User: The surface this antibody Fv covers on its target, a PqqD family protein from Rothia, is an acid-rich patch of helices and loops with a little strand. How does the starting design sit on it?

Target sequence: MEKQIDPLYLRAEHTAFVYETDLDDSQEGSDKLYLANLLTSELLVLEGSGPVIWDLLDEPKTANTLMTQVAETFEVSVETVEGPVLSFLSSLENQGFVQH

Starting heavy and light chains: VH: EVQLQESGPSLVKPSQTLSLTCSVTGDSITSGYWSWIRKFPGNKLEYMGYISDSGSTYYHPSLKSRISITRDTSKNQYYLQLNSVTTEDTATYYCASIARGVWGAGTTVTVSS VL: DIVLTQSPATLSVTPGDSVSLSCRASQSVGRILHWYQQKSHESPRLLIKYTSQRASGIPSRFSGSGSGTDFTLSINSVETEDFGMYFCQQRYKSPTTFGGGTKLEIK

Advisor: The heavy-chain loops gather around the target's E72, E75, V76 and S77. The light-chain loops span the target's Y19 to E28, V52 to D58, and E72 to E75. Numbering runs sequentially along each chain, without an antibody scheme. All structures and binding effects here are computed, and none comes from an experiment. Each trial is compared with the incumbent, the best design so far.

User: What happens with heavy-chain Y33S and A99M?

Advisor: The pair is predicted to be harmless, with no real gain, so the incumbent stays. The Y33 ring lies against the target's E72, E75 and V76, whereas serine concentrates on E75 with hydrogen bonds. Methionine gives up alanine's backbone bond to target E75 but reaches F74. The gains and losses may simply cancel.

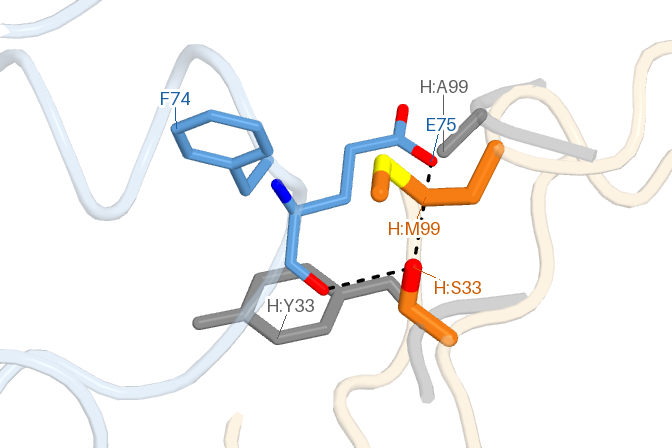
Heavy-chain Y33S and A99M near target F74 and E75, with the old binder laid onto the new pose, old side chains gray, new ones orange and target residues blue. These views use one predicted model apiece and draw its polar contacts as dashes; the description keeps to bonds found in a majority of the models.

User: And light-chain R31M with R91N?

Advisor: These swaps are predicted to be very harmful. Methionine still touches the target's Y19 but loses arginine's hydrogen bond to T21 and salt bridge to D22. Asparagine drops the salt bridge to target E75, and the pose shifts. Removing two positive charges from an acidic interface is a plausible cause, though their shares are unknown.

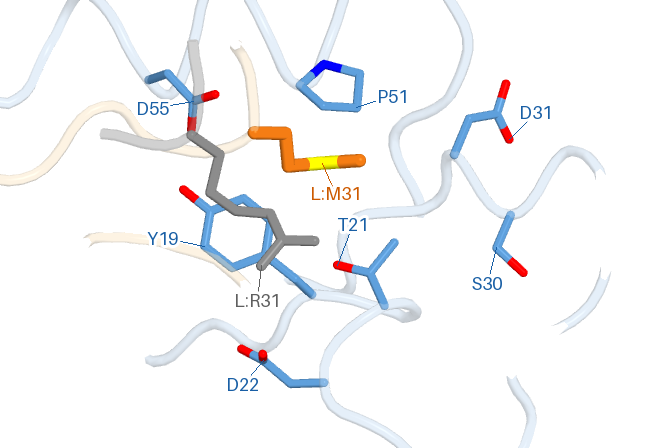
Light-chain R31M among target Y19, T21, D22 and D55.

User: What about light-chain G30K and Q53L?

Advisor: The combination is predicted to be harmful. Both original residues only graze the target. Lysine adds a salt bridge to its D58, and leucine settles against its G29 and D31. However, light-chain R31 and I32 lose contacts with target D55, so the added bulk may unsettle their loop.

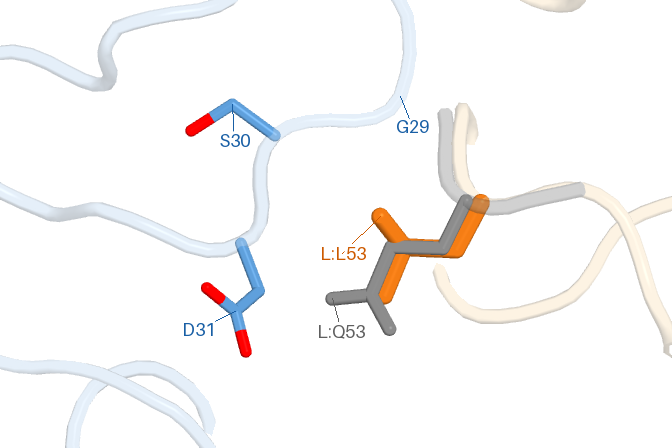
Light-chain Q53L beside target G29, S30 and D31.

User: How do heavy-chain G32E and Y33Q fare with light-chain I32M?

Advisor: Together they are predicted to be strongly harmful. Glutamine replaces the ring's broad contact with hydrogen bonds to the target's E75 and V76, and methionine extends isoleucine's reach to T73. Glutamate finds no stable partner where glycine brushed target E75. Charge repulsion may contribute, and heavy-chain A99 also loses its hold on E75.

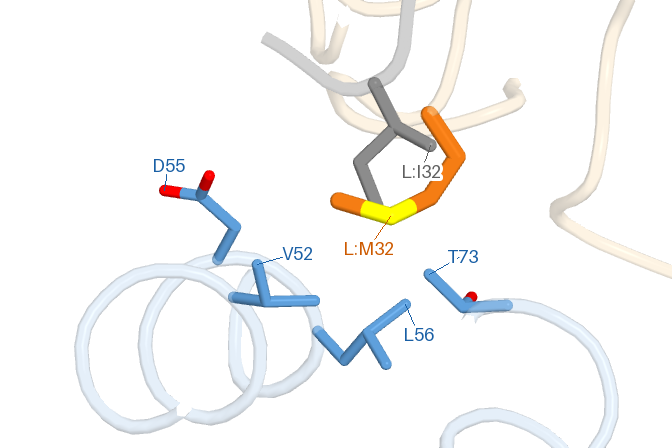
Light-chain I32M with target V52, D55, L56 and T73.

User: Suppose the swaps are heavy-chain S35A and Y50L.

Advisor: That is predicted to be harmful by a wide margin. Serine sits at the edge of the target's E75 and tyrosine rests against E72, while neither replacement keeps a steady contact. Purely hydrocarbon side chains probably suit this acidic corner less well than those with hydroxyls.

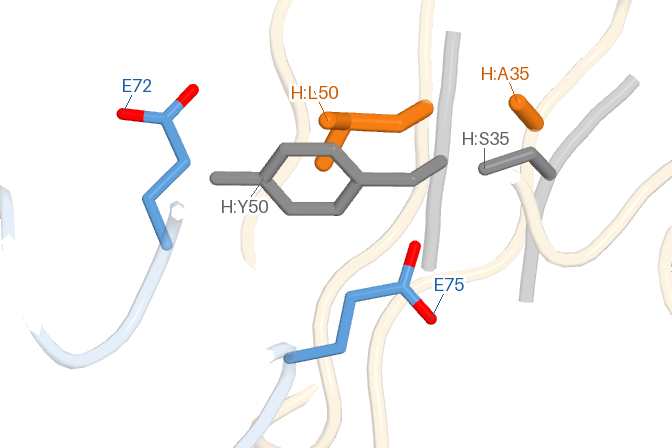
Heavy-chain Y50L and S35A near target E72 and E75.

User: What comes of light-chain R31Y, Y50I and S52D?

Advisor: The set is predicted to be severely harmful, and the binder cannot be placed reliably. The original residues meet the target's Y19, T21, D22, V52 and D55. Removing a positive charge and adding a negative one could disfavor this acidic region, but the new contacts are unknown.

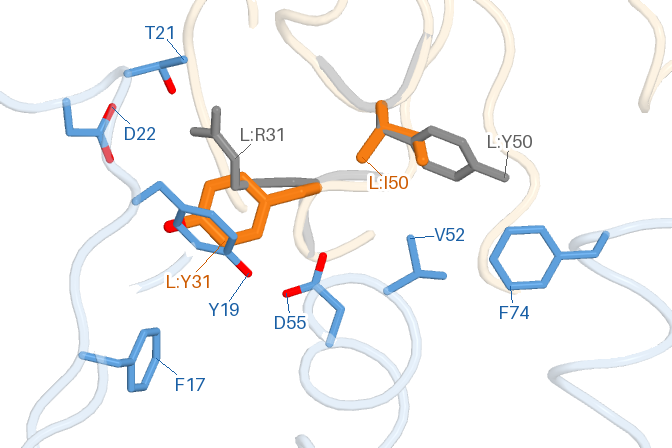
Light-chain R31Y and Y50I laid onto the earlier pose, near target Y19, D22, V52 and F74.

User: And heavy-chain G32S with light-chain G30A?

Advisor: This pair is predicted to be helpful and becomes the incumbent. Serine hydrogen-bonds to the backbone of the target's E75, which glycine only skims. Alanine lightly touches target D58 as well as D55. Heavy-chain A99 gains contact with target F74 and light-chain Y50 with T73, although light-chain R31 loses two hydrogen bonds. Replacing glycines may steady both loops without crowding them.

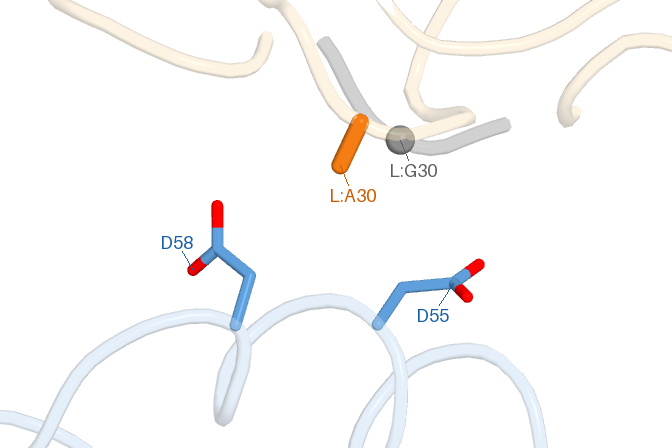
Light-chain G30A beside target D55 and D58.

User: What about heavy-chain Y50P with light-chain R31G and R91N?

Advisor: They are predicted to be very harmful, leaving no trustworthy pose. The swaps remove arginines that pair with the target's D22 and E75. The tyrosine only grazes target E72 in this incumbent, but proline could distort the binder's own backbone.

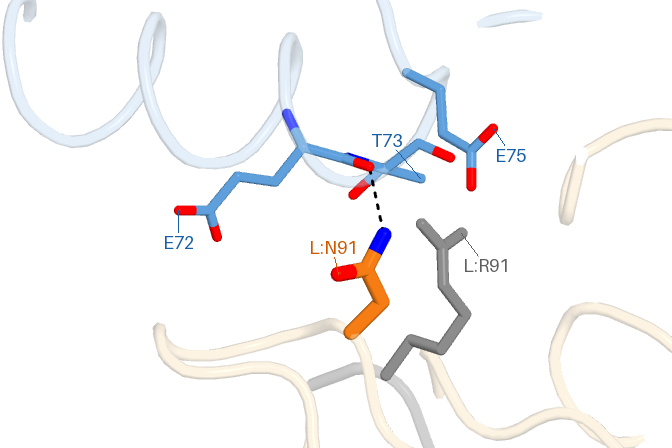
Light-chain R91N with target E72, T73 and E75.

User: How about heavy-chain S35K and light-chain S52M?

Advisor: The result is predicted to be strongly harmful. Lysine turns a faint contact with the target's E75 into a salt bridge, while methionine touches T21 without serine's hydrogen bond. Heavy-chain A99 also leaves target F74. Lysine may be too long for this site despite its complementary charge.

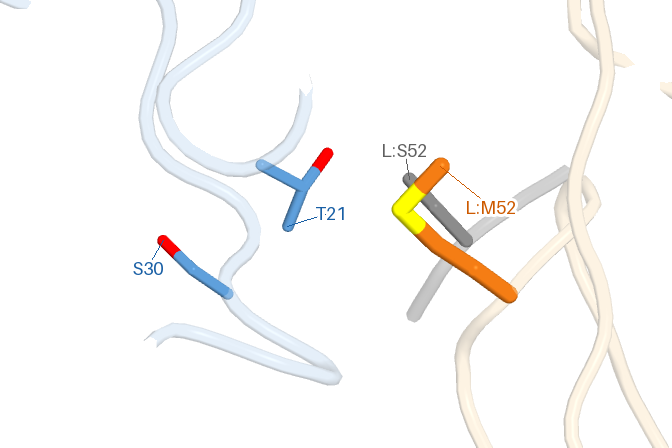
Light-chain S52M near target T21 and S30.

User: What do heavy-chain D53E and light-chain S94Y do?

Advisor: They are predicted to be helpful, and both enter the incumbent. The longer glutamate keeps aspartate's contact with the target's S77. Tyrosine lies against target E72 in place of serine's hydrogen bond, and heavy-chain S97 loses its bond to E75. These contacts do not clearly explain the gain.

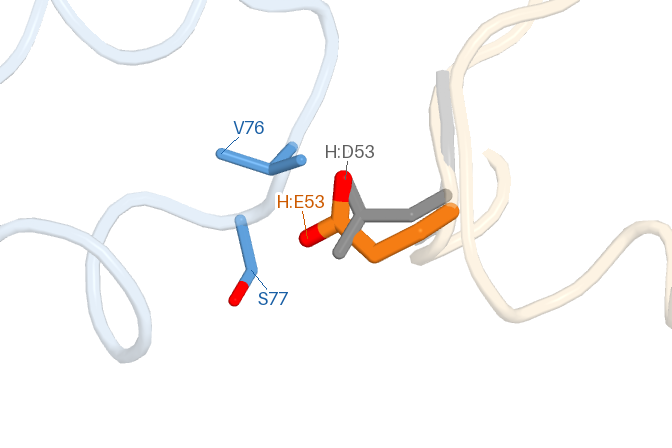
Heavy-chain D53E beside target V76 and S77.

User: And heavy-chain Y33W and I98H with light-chain Y50I?

Advisor: This trial is predicted to be very harmful. Tryptophan keeps only the target's E72, losing E75 and V76. Histidine bonds to E72, whereas I98 holds E75 through its backbone. The new light-chain isoleucine hardly reaches the patch of target V52, T73 and F74 that tyrosine covers. Two broad contacts shrink at once, which probably matters.

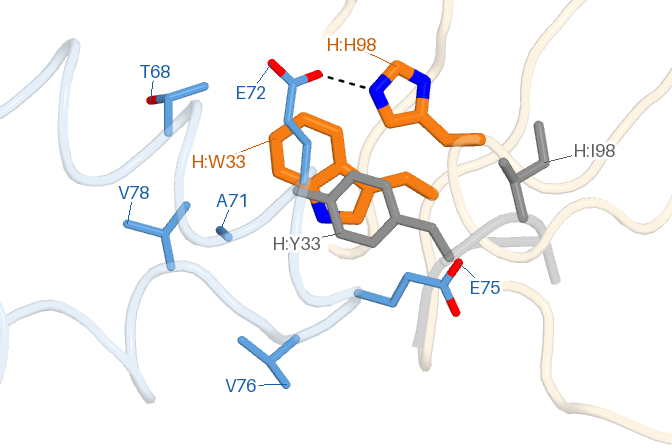
Heavy-chain Y33W and I98H near target E72, E75 and V76.

User: What follows from heavy-chain A99R and light-chain R31I?

Advisor: The pair is predicted to be severely harmful, with no dependable placement. Alanine fits against the target's F74 and E75, where arginine may lack room. Isoleucine removes the long, charged side chain lying along target Y19 and D55. Either change could be responsible.

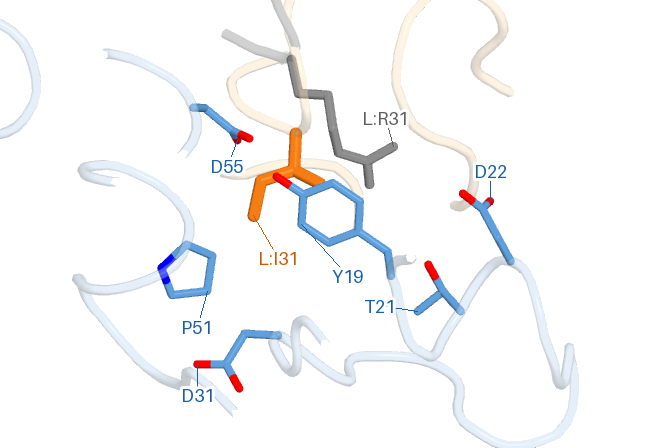
Light-chain R31I among target Y19, T21, D22 and D55.

User: What about heavy-chain S32N and Y33Q?

Advisor: These are predicted to be neutral, and the incumbent stays. Asparagine loses serine's bond to the target's E75 backbone, and glutamine touches only E75. New light-chain contacts with target T73 and D25 may compensate. Since Y33Q is tolerated here, its companions may explain the earlier loss, although the incumbent differs.

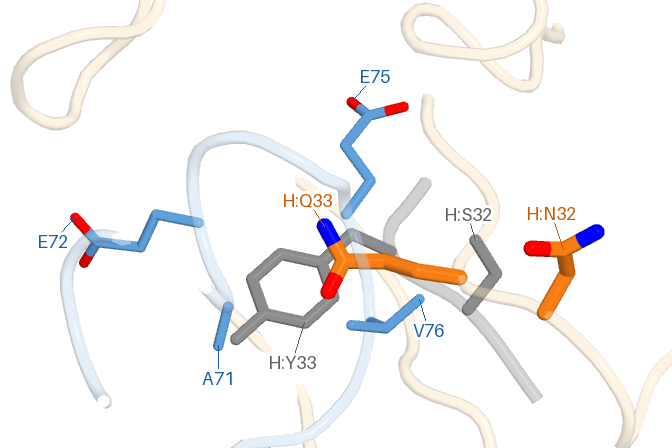
Heavy-chain Y33Q and S32N near target E72, E75 and V76.

User: Consider heavy-chain Y33L with light-chain A30V and S52G.

Advisor: The three are predicted to be harmful. Leucine retains only the target's E75 from tyrosine's contacts, and glycine cannot make serine's hydrogen bond to T21. Valine touches target D55 and D58 as alanine does. Heavy-chain S32 and Y50 also lose hydrogen bonds, suggesting a looser fit around target E72 and E75.

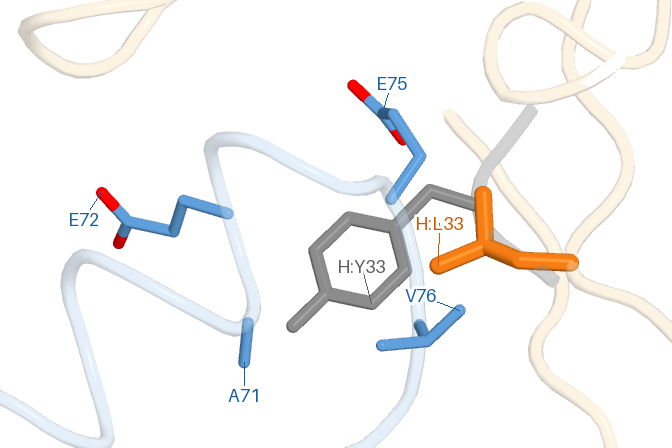
Heavy-chain Y33L with target A71, E72, E75 and V76.

User: And heavy-chain S35N with light-chain A30Y and S52L?

Advisor: This set is predicted to be harmful. Asparagine gains a hydrogen bond to the target's E75, and tyrosine meets the same D55 and D58 as alanine. Leucine reaches target G29 but forfeits the bond to T21. Light-chain Q53 and R54 lose contacts with target D31 and E28, so that edge may fit less well.

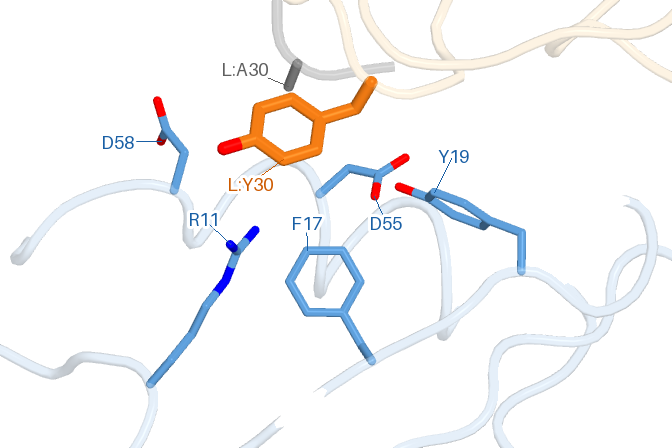
Light-chain A30Y near target Y19, D55 and D58.

User: How do heavy-chain A99K and light-chain Y92K compare?

Advisor: Adding both lysines is predicted to be harmful. The heavy-chain lysine holds the target's E75 but loses alanine's contact with F74. The light-chain one still touches target L56, trading tyrosine's packing and hydrogen bond at D58 for a salt bridge. Extra positive charge apparently does not repay the lost packing.

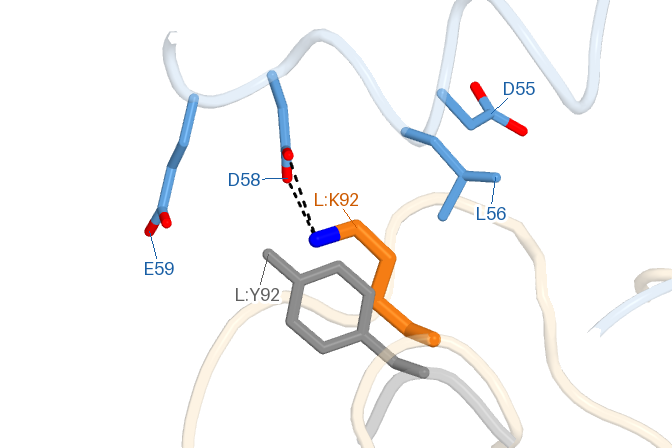
Light-chain Y92K beside target L56 and D58.

User: What about heavy-chain S32K and Y33F with light-chain S52H?

Advisor: Their combined effect is predicted to be harmful. Lysine loses serine's bond to the target's E75 backbone. Phenylalanine keeps touching E75 and V76 but loses E72 and the backbone bond to E75. Histidine preserves serine's contacts with target T21, so the heavy-chain losses seem the likelier cause.

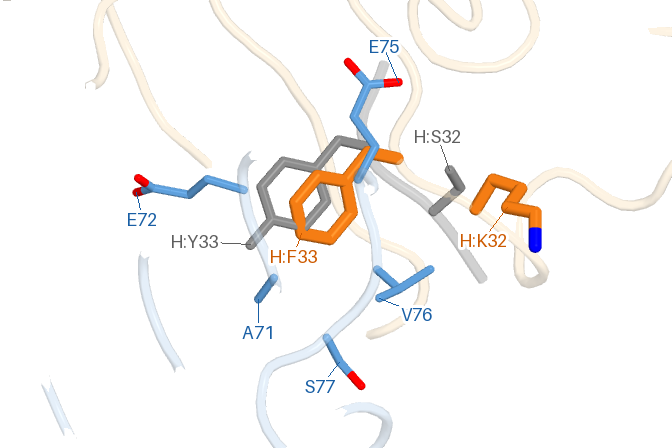
Heavy-chain Y33F and S32K near target E72, E75 and V76.

User: And light-chain R91I, Y94S and T96N?

Advisor: This combination is predicted to be helpful and becomes the incumbent. Isoleucine gives up arginine's salt bridge to the target's E75 and backbone contacts at E72 and T73. The restored serine only brushes E72, and position 96 has no steady target contact before or after. Elsewhere, light-chain R31 forms a salt bridge with target D55, light-chain Y92 bonds to Q69, and heavy-chain Y50 presses against E72. The benefit may therefore be indirect, through better seating of other residues.

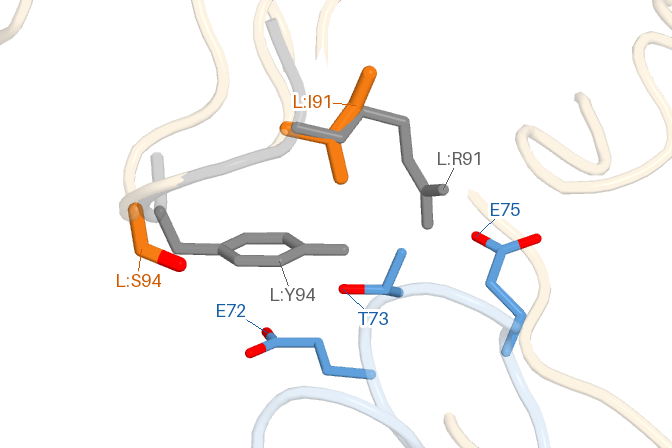
Light-chain R91I and Y94S near target E72, T73 and E75.

User: Which design comes out best overall?

Advisor: That incumbent does, with a confidently modelled interface and a large predicted improvement over the start. It carries heavy-chain G32S and D53E and light-chain G30A, R91I and T96N.

Its sequences are: VH: EVQLQESGPSLVKPSQTLSLTCSVTGDSITSSYWSWIRKFPGNKLEYMGYISESGSTYYHPSLKSRISITRDTSKNQYYLQLNSVTTEDTATYYCASIARGVWGAGTTVTVSS VL: DIVLTQSPATLSVTPGDSVSLSCRASQSVARILHWYQQKSHESPRLLIKYTSQRASGIPSRFSGSGSGTDFTLSINSVETEDFGMYFCQQIYKSPNTFGGGTKLEIK

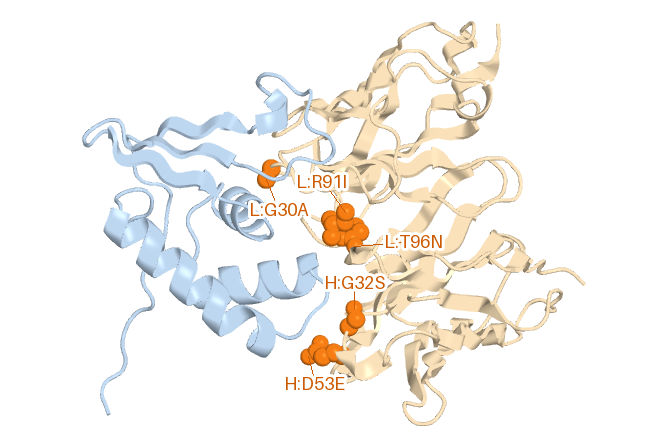
The whole final complex, with the target pale blue, the binder pale orange and side chains that differ from the start as orange spheres.

User: What does this target want from a binder?

Advisor: The predictions favor a close, hydrogen-bonded fit around the target's E75, supplied by heavy-chain S32, Y33 and the backbones of I98 and A99. Small residues suit heavy-chain 32, 35 and 99, although methionine is tolerated at 99. Heavy-chain 33 also tolerates serine or glutamine in some combinations. Beside these, heavy-chain Y50 holds target E72 and heavy-chain E53 touches S77.

They also favor light-chain arginine at 31 against target Y19 and D55, alanine at 30 beside D58, and serine at 52 bonding to T21. Light-chain tyrosines cover target V52, T73 and F74 from position 50, and L56 and D58 from 92. The salt bridge from light-chain 91 appears dispensable.

Because the swaps come in groups, individual preferences remain inferences. Still, the predictions argue against replacing light-chain R31 or S52 or either chain's Y50, against bulk at light-chain 30, and against adding lysines merely because the surface is acidic.